The target is the Velvet domain-containing protein of Thermothielavioides terrestris.

Target sequence: MAAWTQEEWEMMTEEERNEPIPMFRVRQNMTGPVYRGQWLYPSTIARLEIDPKDAEKARRRLRNNRFIARVQLLTVPDEIDGTDVFLAGDKAARPTLGQHPIPLEDGQPALYLDFEFAHLMVNRTGTFKLRINLFRASSNHQSEKFVAWADGRTFTCWPLVE

Starting minibinder: DDDIDIDIEILEVEVLDPSDDDDDVVDDASIAAALARIDRYARRDPDVDEEFFATTFVDSRGRLAALRARVVYRRR

Computed backbone of the complex, before any changes:
Amino acid sequence: MAAWTQEEWEMMTEEERNEPIPMFRVRQNMTGPVYRGQWLYPSTIARLEIDPKDAEKARRRLRNNRFIARVQLLTVPDEIDGTDVFLAGDKAARPTLGQHPIPLEDGQPALYLDFEFAHLMVNRTGTFKLRINLFRASSNHQSEKFVAWADGRTFTCWPLVE
Amino acid sequence: DDDIDIDIEILEVEVLDPSDDDDDVVDDASIAAALARIDRYARRDPDVDEEFFATTFVDSRGRLAALRARVVYRRR
Repeated sequence: MAAWTQEEWEMMTEEERNEPIPMFRVRQNMTGPVYRGQWLYPSTIARLEIDPKDAEKARRRLRNNRFIARVQLLTVPDEIDGTDVFLAGDKAARPTLGQHPIPLEDGQPALYLDFEFAHLMVNRTGTFKLRINLFRASSNHQSEKFVAWADGRTFTCWPLVE
Repeated sequence: DDDIDIDIEILEVEVLDPSDDDDDVVDDASIAAALARIDRYARRDPDVDEEFFATTFVDSRGRLAALRARVVYRRR
């Protein structure tokens, strides 16, 4: 998946084209079995790291706060999308600004955006993973531009035991 | 206290938009640089047992590539 449209790519300077893309990570601490019809716990959190070399651009992006993360449910290993049928709950998340405990080399805060999915439920037994897709929405909500994606761990969803 | 061992398992490396004449192989130096970035970010907040990272980068041939990895944290 490309991080930019063709138009965005063509308008970038050579320096911008060679800069690292945002680091995106998925944090999951689910330690027990997952059961059909029960909320996934703890929350799945996706994190977008703010590049310390680009703090001024990062501040502008944070002030606009147009990022949105959306979750998919995929079967494993064939990656069939079951999101609409088998995944219930709040499938989109807005960011919360956070700060790493270790500051940048020059002493400035090291910042990130967290996207928390606190209310997800799988309604189908099987073997799955969550895919978190990151988008930047336009100011008028007419379009979303894809930014990045990352998968969480593979898990088995069991029948509910009575 | 700050002694955290990190194991990085590469899950996938791909060229995101290859041409017909390009191979699909990303050079080792570009992969190493991407892993170093993952290592730096992982060490900033290691308060989990494992995480899944995704990053994109430009390889030595100017192509957009992606690396996905699993990071496992162990305290000494």

Nothing was tested at the bench, so all structures and effects on binding here are a model's predictions.

The first variant combined two swaps in the binder, Y41->K and E51->Q. Y41, on helix 1, had packed against target M23 and E49 and made a backbone hydrogen bond to R25. E51, on strand 2, had formed salt bridges with target R25 and R27. The pair was predicted to diminish binding, and the starting design remained the baseline. No reliable pose emerged. Adding a positive charge and removing a negative one probably suited this arginine-rich surface poorly.

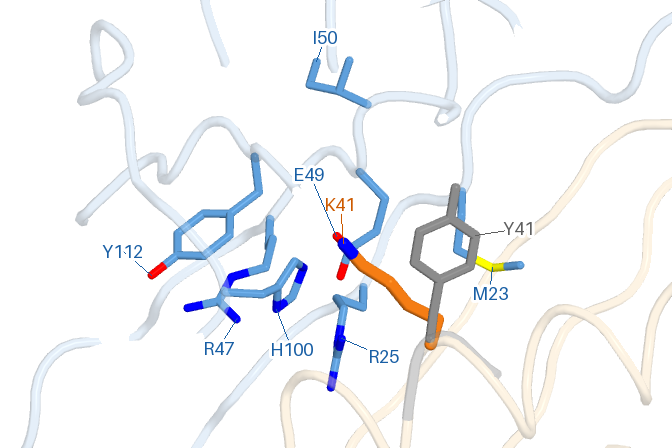
Y41->K laid onto the earlier pose near target M23, R25 and E49, with the old side chain gray, the new one orange and target residues blue. Here and below, any dashes link polar atoms that lie close in one sampled model; the text goes by what most predictions agree on, which may be fewer bonds.

Y41->V came with Y73->Q, on strand 3, where the tyrosine had hydrogen-bonded to target R25. Together they were predicted to diminish binding greatly. The binder could not be placed with confidence. Valine has much less reach than tyrosine, so lost packing on target M23 may have contributed, as may a lost bond to R25.

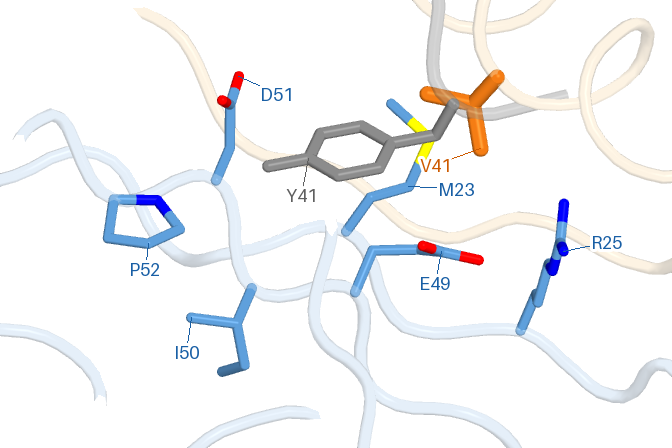
Y41->V near target M23, R25 and E49.

R37->K and E50->P altered a helix 1 residue resting on target M23 and a strand 2 residue salt-bridged to target R153. A large drop in binding was predicted, with no dependable pose. Proline has neither a charge nor a backbone NH, so it could have cost the salt bridge and distorted the strand.

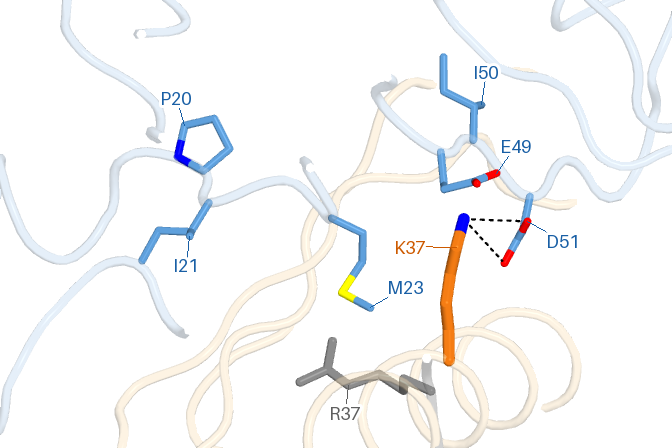
R37->K near target I21, M23 and E49.

R37->Y revisited the contact with target M23, alongside A54->S. Binder A54 had paired its backbone with target F24 and packed on A150. This variant was predicted to diminish binding sharply, and its placement was uncertain. A hydroxyl may be unwelcome in the small nonpolar site at A150, although the bulky tyrosine could equally have been responsible.

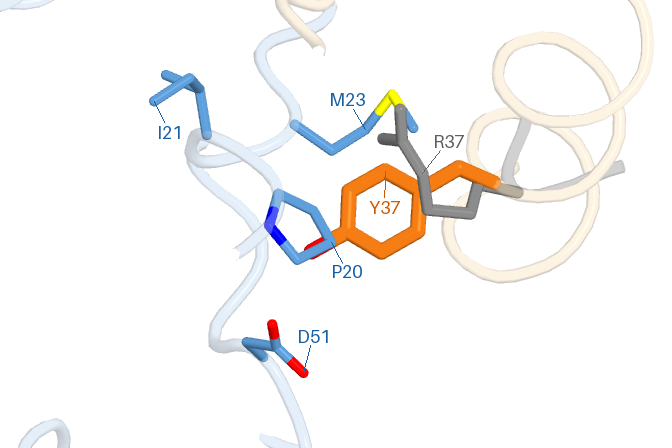
R37->Y laid onto the earlier pose near target P20, I21 and M23.

R43->M and F53->M introduced two methionines. R43, on helix 1, had only grazed target I102, whereas F53, on strand 2, had lain against target M23 and R25. Predicted binding fell steeply, and no convincing complex formed. A flexible methionine may be a poor substitute for a flat ring spanning two side chains, but that swap was not isolated.

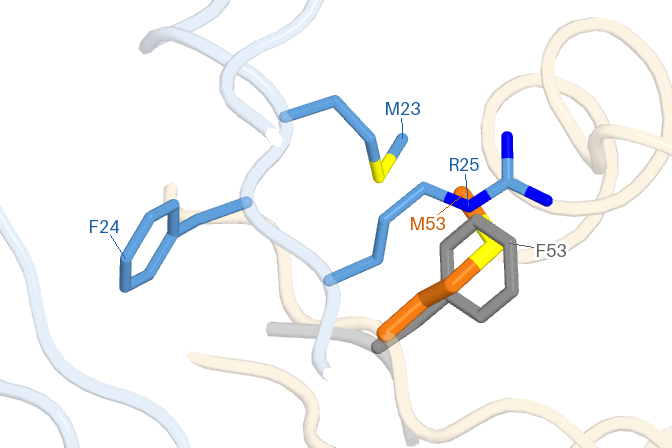
F53->M laid onto the earlier pose near target M23, F24 and R25.

I38->V trimmed a helix 1 residue that packed on target M23, and L64->R replaced a strand 3 leucine that just brushed target W4. The combination was predicted to boost binding greatly and became the baseline. V38 kept the M23 contact, while R64 packed on target W4 and W9. Arginine can lie along aromatic rings, which may have helped, though neither swap was tried alone. Elsewhere, binder E14 reached target M1, D45 gained a backbone hydrogen bond to target R25, and D47 took over from V48 in packing on target R27.

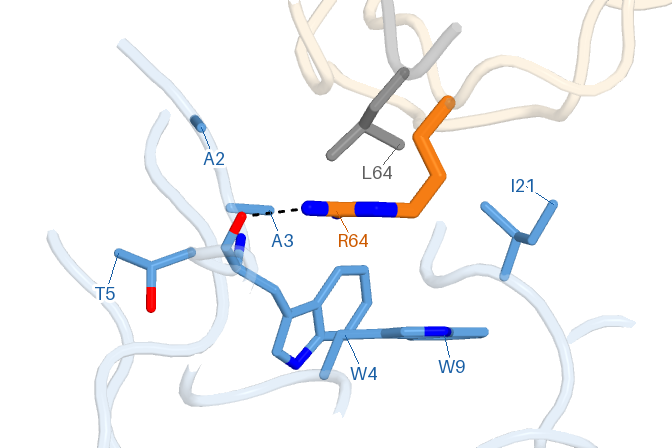
L64->R near target W4, W9 and I21.

On this new baseline, Y41->F removed the hydroxyl from the ring beside target M23 and E49, and E51->D shortened the acid that bridged target R25 and R27. The two were predicted to diminish binding severely. No trustworthy pose was found, leaving no contacts to explain why two such conservative swaps fared so poorly together.

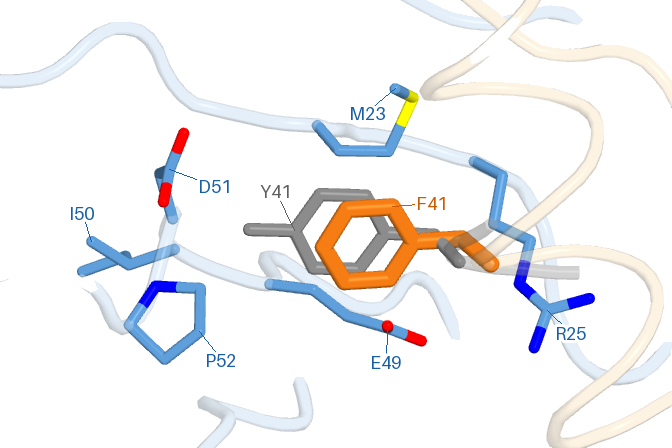
Y41->F near target M23, R25 and E49.

Y41->F, at the ring on target M23 and E49, was then paired with S60->D, in a loop with no steady target contact. Binding was predicted to stay about the same, and the baseline was kept. F41 preserved the packing and the backbone bond to target R25, and D60 remained uninvolved. Binder R44 gained a hydrogen bond to the backbone of target I102, while E14 left target M1. The tyrosine hydroxyl therefore seemed dispensable in this setting.

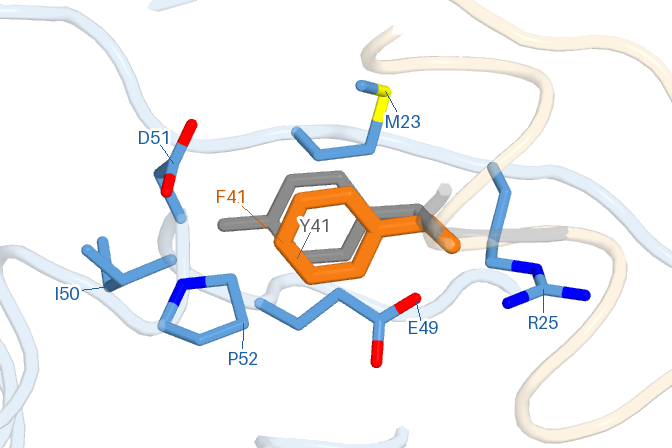
Y41->F beside target M23, E49 and D51.

D45->M and D47->E changed the binder loop leading into strand 2. D45 had made salt bridges with target R27 and R47, backbone hydrogen bonds to R25 and R27, and a contact with H100. D47 had packed on target R27 and hydrogen-bonded to N29. The variant was predicted to diminish binding markedly. M45 kept only the H100 contact, and E47 formed a salt bridge with R27 but lost N29. Binder D49 also parted from target R153, and E14 from M1. One new salt bridge apparently could not replace the network around D45.

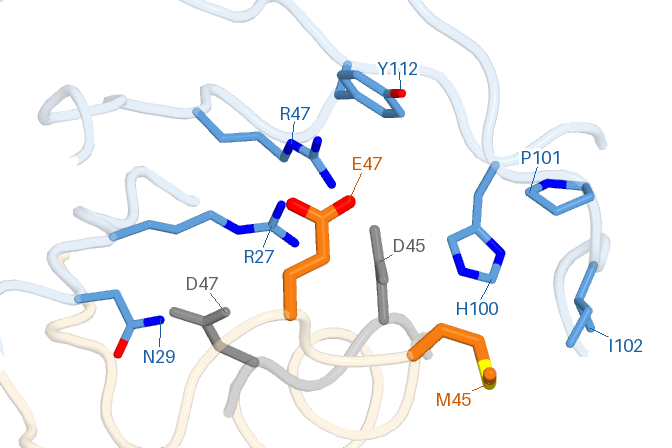
D45->M and D47->E near target R27, N29, R47 and H100.

D45->Q with D47->E put a neutral amide where an acid had bridged target R27 and R47, and again lengthened the residue touching target N29. The predicted loss of binding was large, and the pose was unresolved. Glutamine can hydrogen-bond but cannot balance an arginine's charge, a plausible cause, although both loop variants also shared E47.

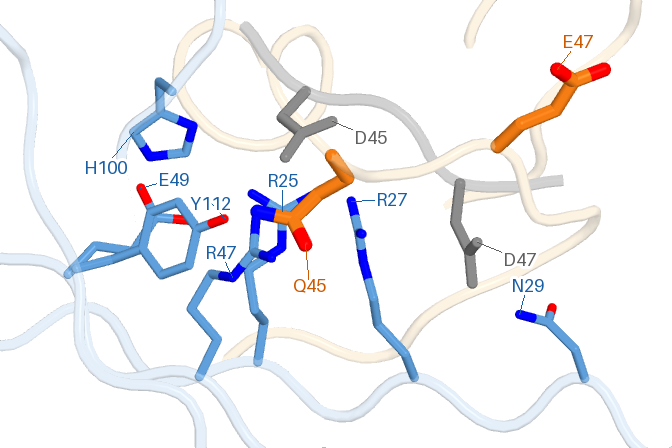
D45->Q and D47->E laid onto the earlier pose near target R27, N29 and R47.

E51->W and F52->Y enlarged two neighbors on strand 2. E51 had paired with target R25 and R27, while F52 had bonded backbone to backbone with target V26 and packed on D151, G152 and R153. These swaps were predicted to diminish binding greatly, with no credible placement. Tryptophan removed a charge and added much bulk, and the tyrosine hydroxyl may have crowded its site.

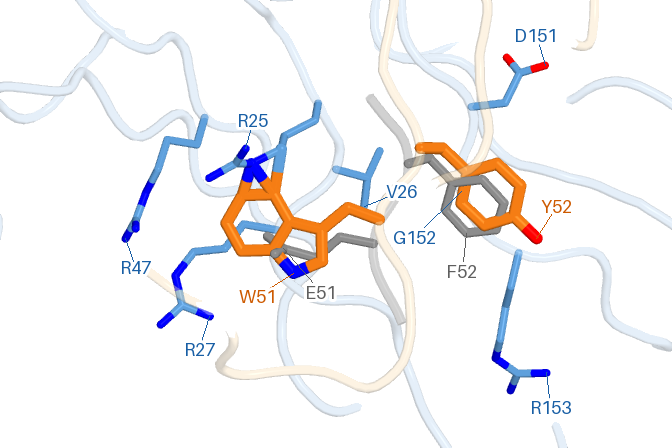
F52->Y and E51->W near target R25, V26, R27 and R153.

E50->N and F52->D replaced two binder residues that had both leaned on target R153, E50 with a salt bridge as well. Predicted binding was far weaker, and no firm pose was obtained. Aspartate probably could not replace the ring's packing and may have been repelled by target D151, while asparagine gave up the charge facing R153.

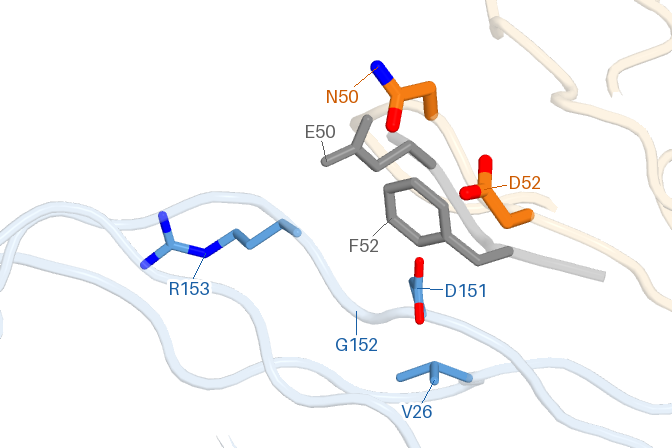
F52->D and E50->N near target V26, D151, G152 and R153.

Y41->K returned, at the ring on target M23 and E49, together with D49->W in the binder loop, where the aspartate had salt-bridged target R153. The pair was predicted to diminish binding heavily and gave no reliable complex. As in the first variant, adding a lysine while removing an acid made the binder more positive, a likely handicap opposite so many arginines.

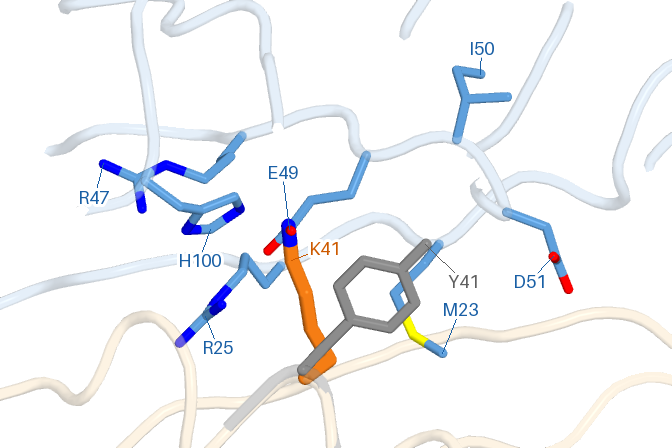
Y41->K laid onto the earlier pose near target M23, R25, R47 and E49.

E50->D shortened the acid paired with target R153, and E51->M removed the one paired with target R25 and R27. A large decline in binding was predicted, and the binder's position was left in doubt. Methionine offers packing but no charge, and aspartate at position 50 may have fallen short of its partner.

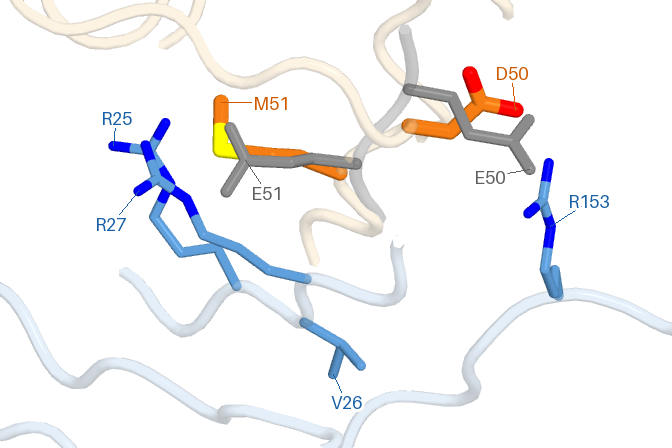
E51->M and E50->D laid onto the earlier pose near target R25, R27 and R153.

Y41->F, beside target M23 and E49, was next combined with E50->Q, at the salt bridge to target R153. This was predicted to diminish binding substantially, without a dependable pose. Since F41 had been tolerated alongside D60, suspicion fell on the lost charge at position 50, though F41 may have made the interface less forgiving.

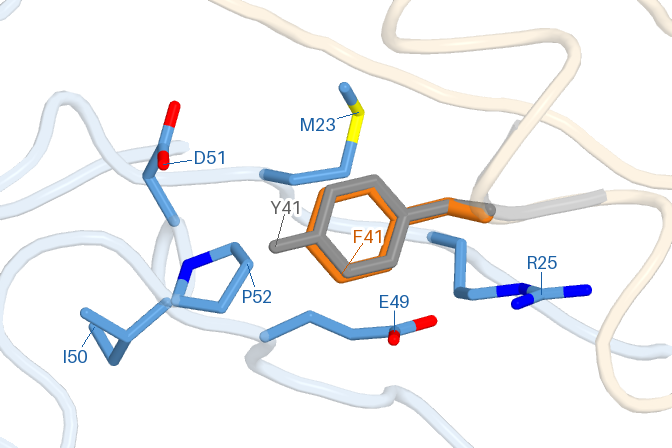
Y41->F laid onto the earlier pose near target M23, R25 and E49.

D45->E and E51->D lengthened one acid and shortened another. D45 had bridged target R27 and R47, and E51 had bridged target R25 and R27. Binding was predicted to drop sharply, and no pose could be trusted. With total charge unchanged, geometry was the likelier problem, perhaps because glutamate did not fit the network around position 45.

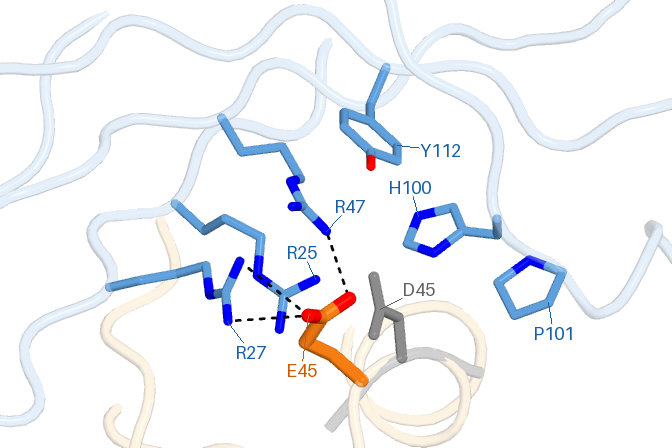
D45->E near target R25, R27, R47 and H100.

E50->S and F53->D removed the acid facing target R153 and put an acid in place of the ring on target M23 and R25. The variant was predicted to diminish binding greatly. The pose shifted, with S50 touching R25 instead of R153, and D53 contacting M23 and forming a salt bridge with R25. Binder V38 lost target M23, Y41 lost its backbone bond to R25, and E14 lost M1. The new charge pair evidently did not make up for these losses.

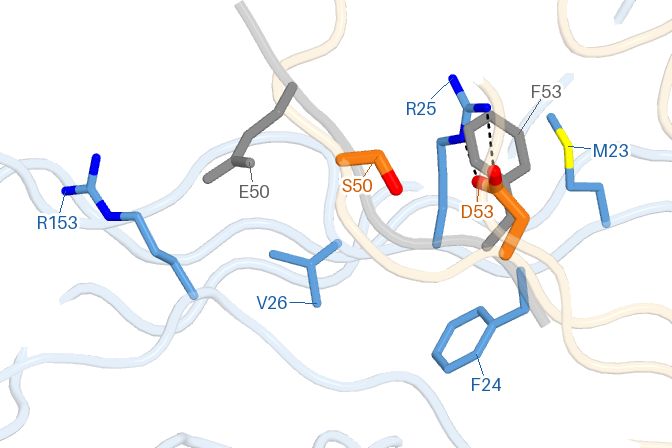
F53->D and E50->S near target M23, R25 and R153.

D1->S changed the binder's N-terminus, which had no steady target contact, and E51->D shortened the acid bridging target R25 and R27. This pair was predicted to boost binding and became the baseline. S1 stayed clear of the interface. In a shifted pose, binder D51 packed on both arginines and kept the salt bridge to R27. Binder Y41 packed on and hydrogen-bonded to the target's own D51, and R44 gained a salt bridge with target E49. Binder Y41 and D45 lost their backbone bonds to target R25, and E14 left M1.

The shorter acid may have let helix 1 settle differently, though a contribution from S1 could not be excluded. If the new pose relied on the Y41 hydroxyl and on aspartate at 45, that would explain why E51->D had fared poorly with Y41->F and with D45->E.

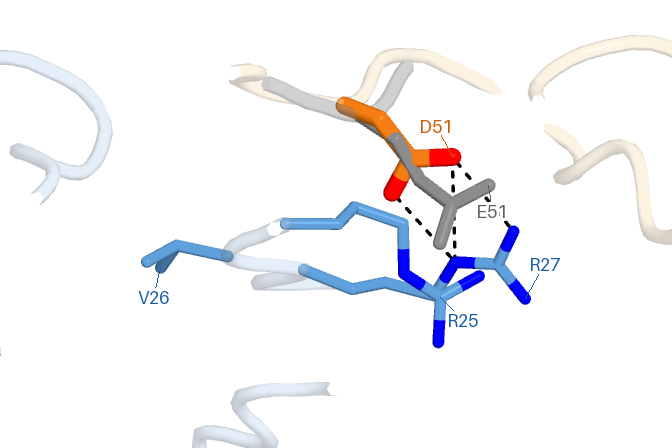
E51->D near target R25, V26 and R27.

That variant was the best overall, carrying D1->S, I38->V, E51->D and L64->R. It had a confidently modelled interface and was predicted to bind far better than the starting design.

Final minibinder: SDDIDIDIEILEVEVLDPSDDDDDVVDDASIAAALARVDRYARRDPDVDEDFFATTFVDSRGRRAALRARVVYRRR

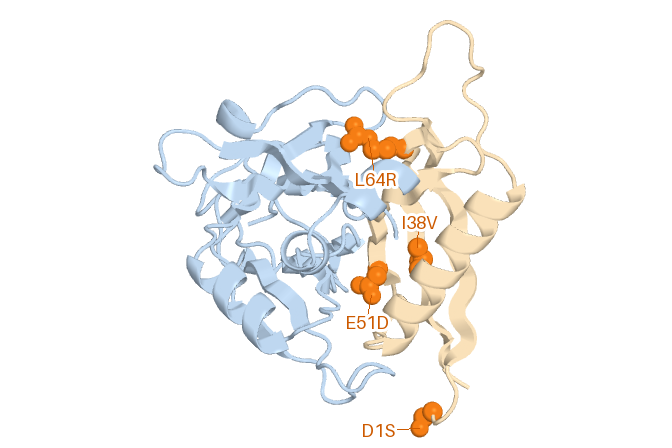
The final complex, with the target pale blue, the binder pale orange and the side chains that differ from the start as orange spheres.

The predictions favored a binder that paired strand 2 with the target's backbone, through F52, A54, T56 and V58 opposite target V26, F24, P22 and A2. They favored phenylalanine at 52 and 53, a small nonpolar residue at 54, and a cover for target M23 built from V38, Y41, F53 and T55. Tyrosine at 41 and arginine at 44 suited the target's acidic E49 and D51. R64 arrived with the largest predicted gain, but was not among the main contacts of the final pose.

Around the target's arginines, the predictions favored acids of particular lengths: aspartate at binder 45, 47 and 51 for the cluster of R25, R27 and R47, and aspartate at 49 with glutamate at 50 for R153. Because swaps came in pairs, these preferences were inferences. The changes to avoid, on this computed evidence, were neutralizing those acids, lengthening D45, replacing the rings at 41, 52 or 53 with nonaromatic side chains, and removing the Y41 hydroxyl when binder position 51 was aspartate.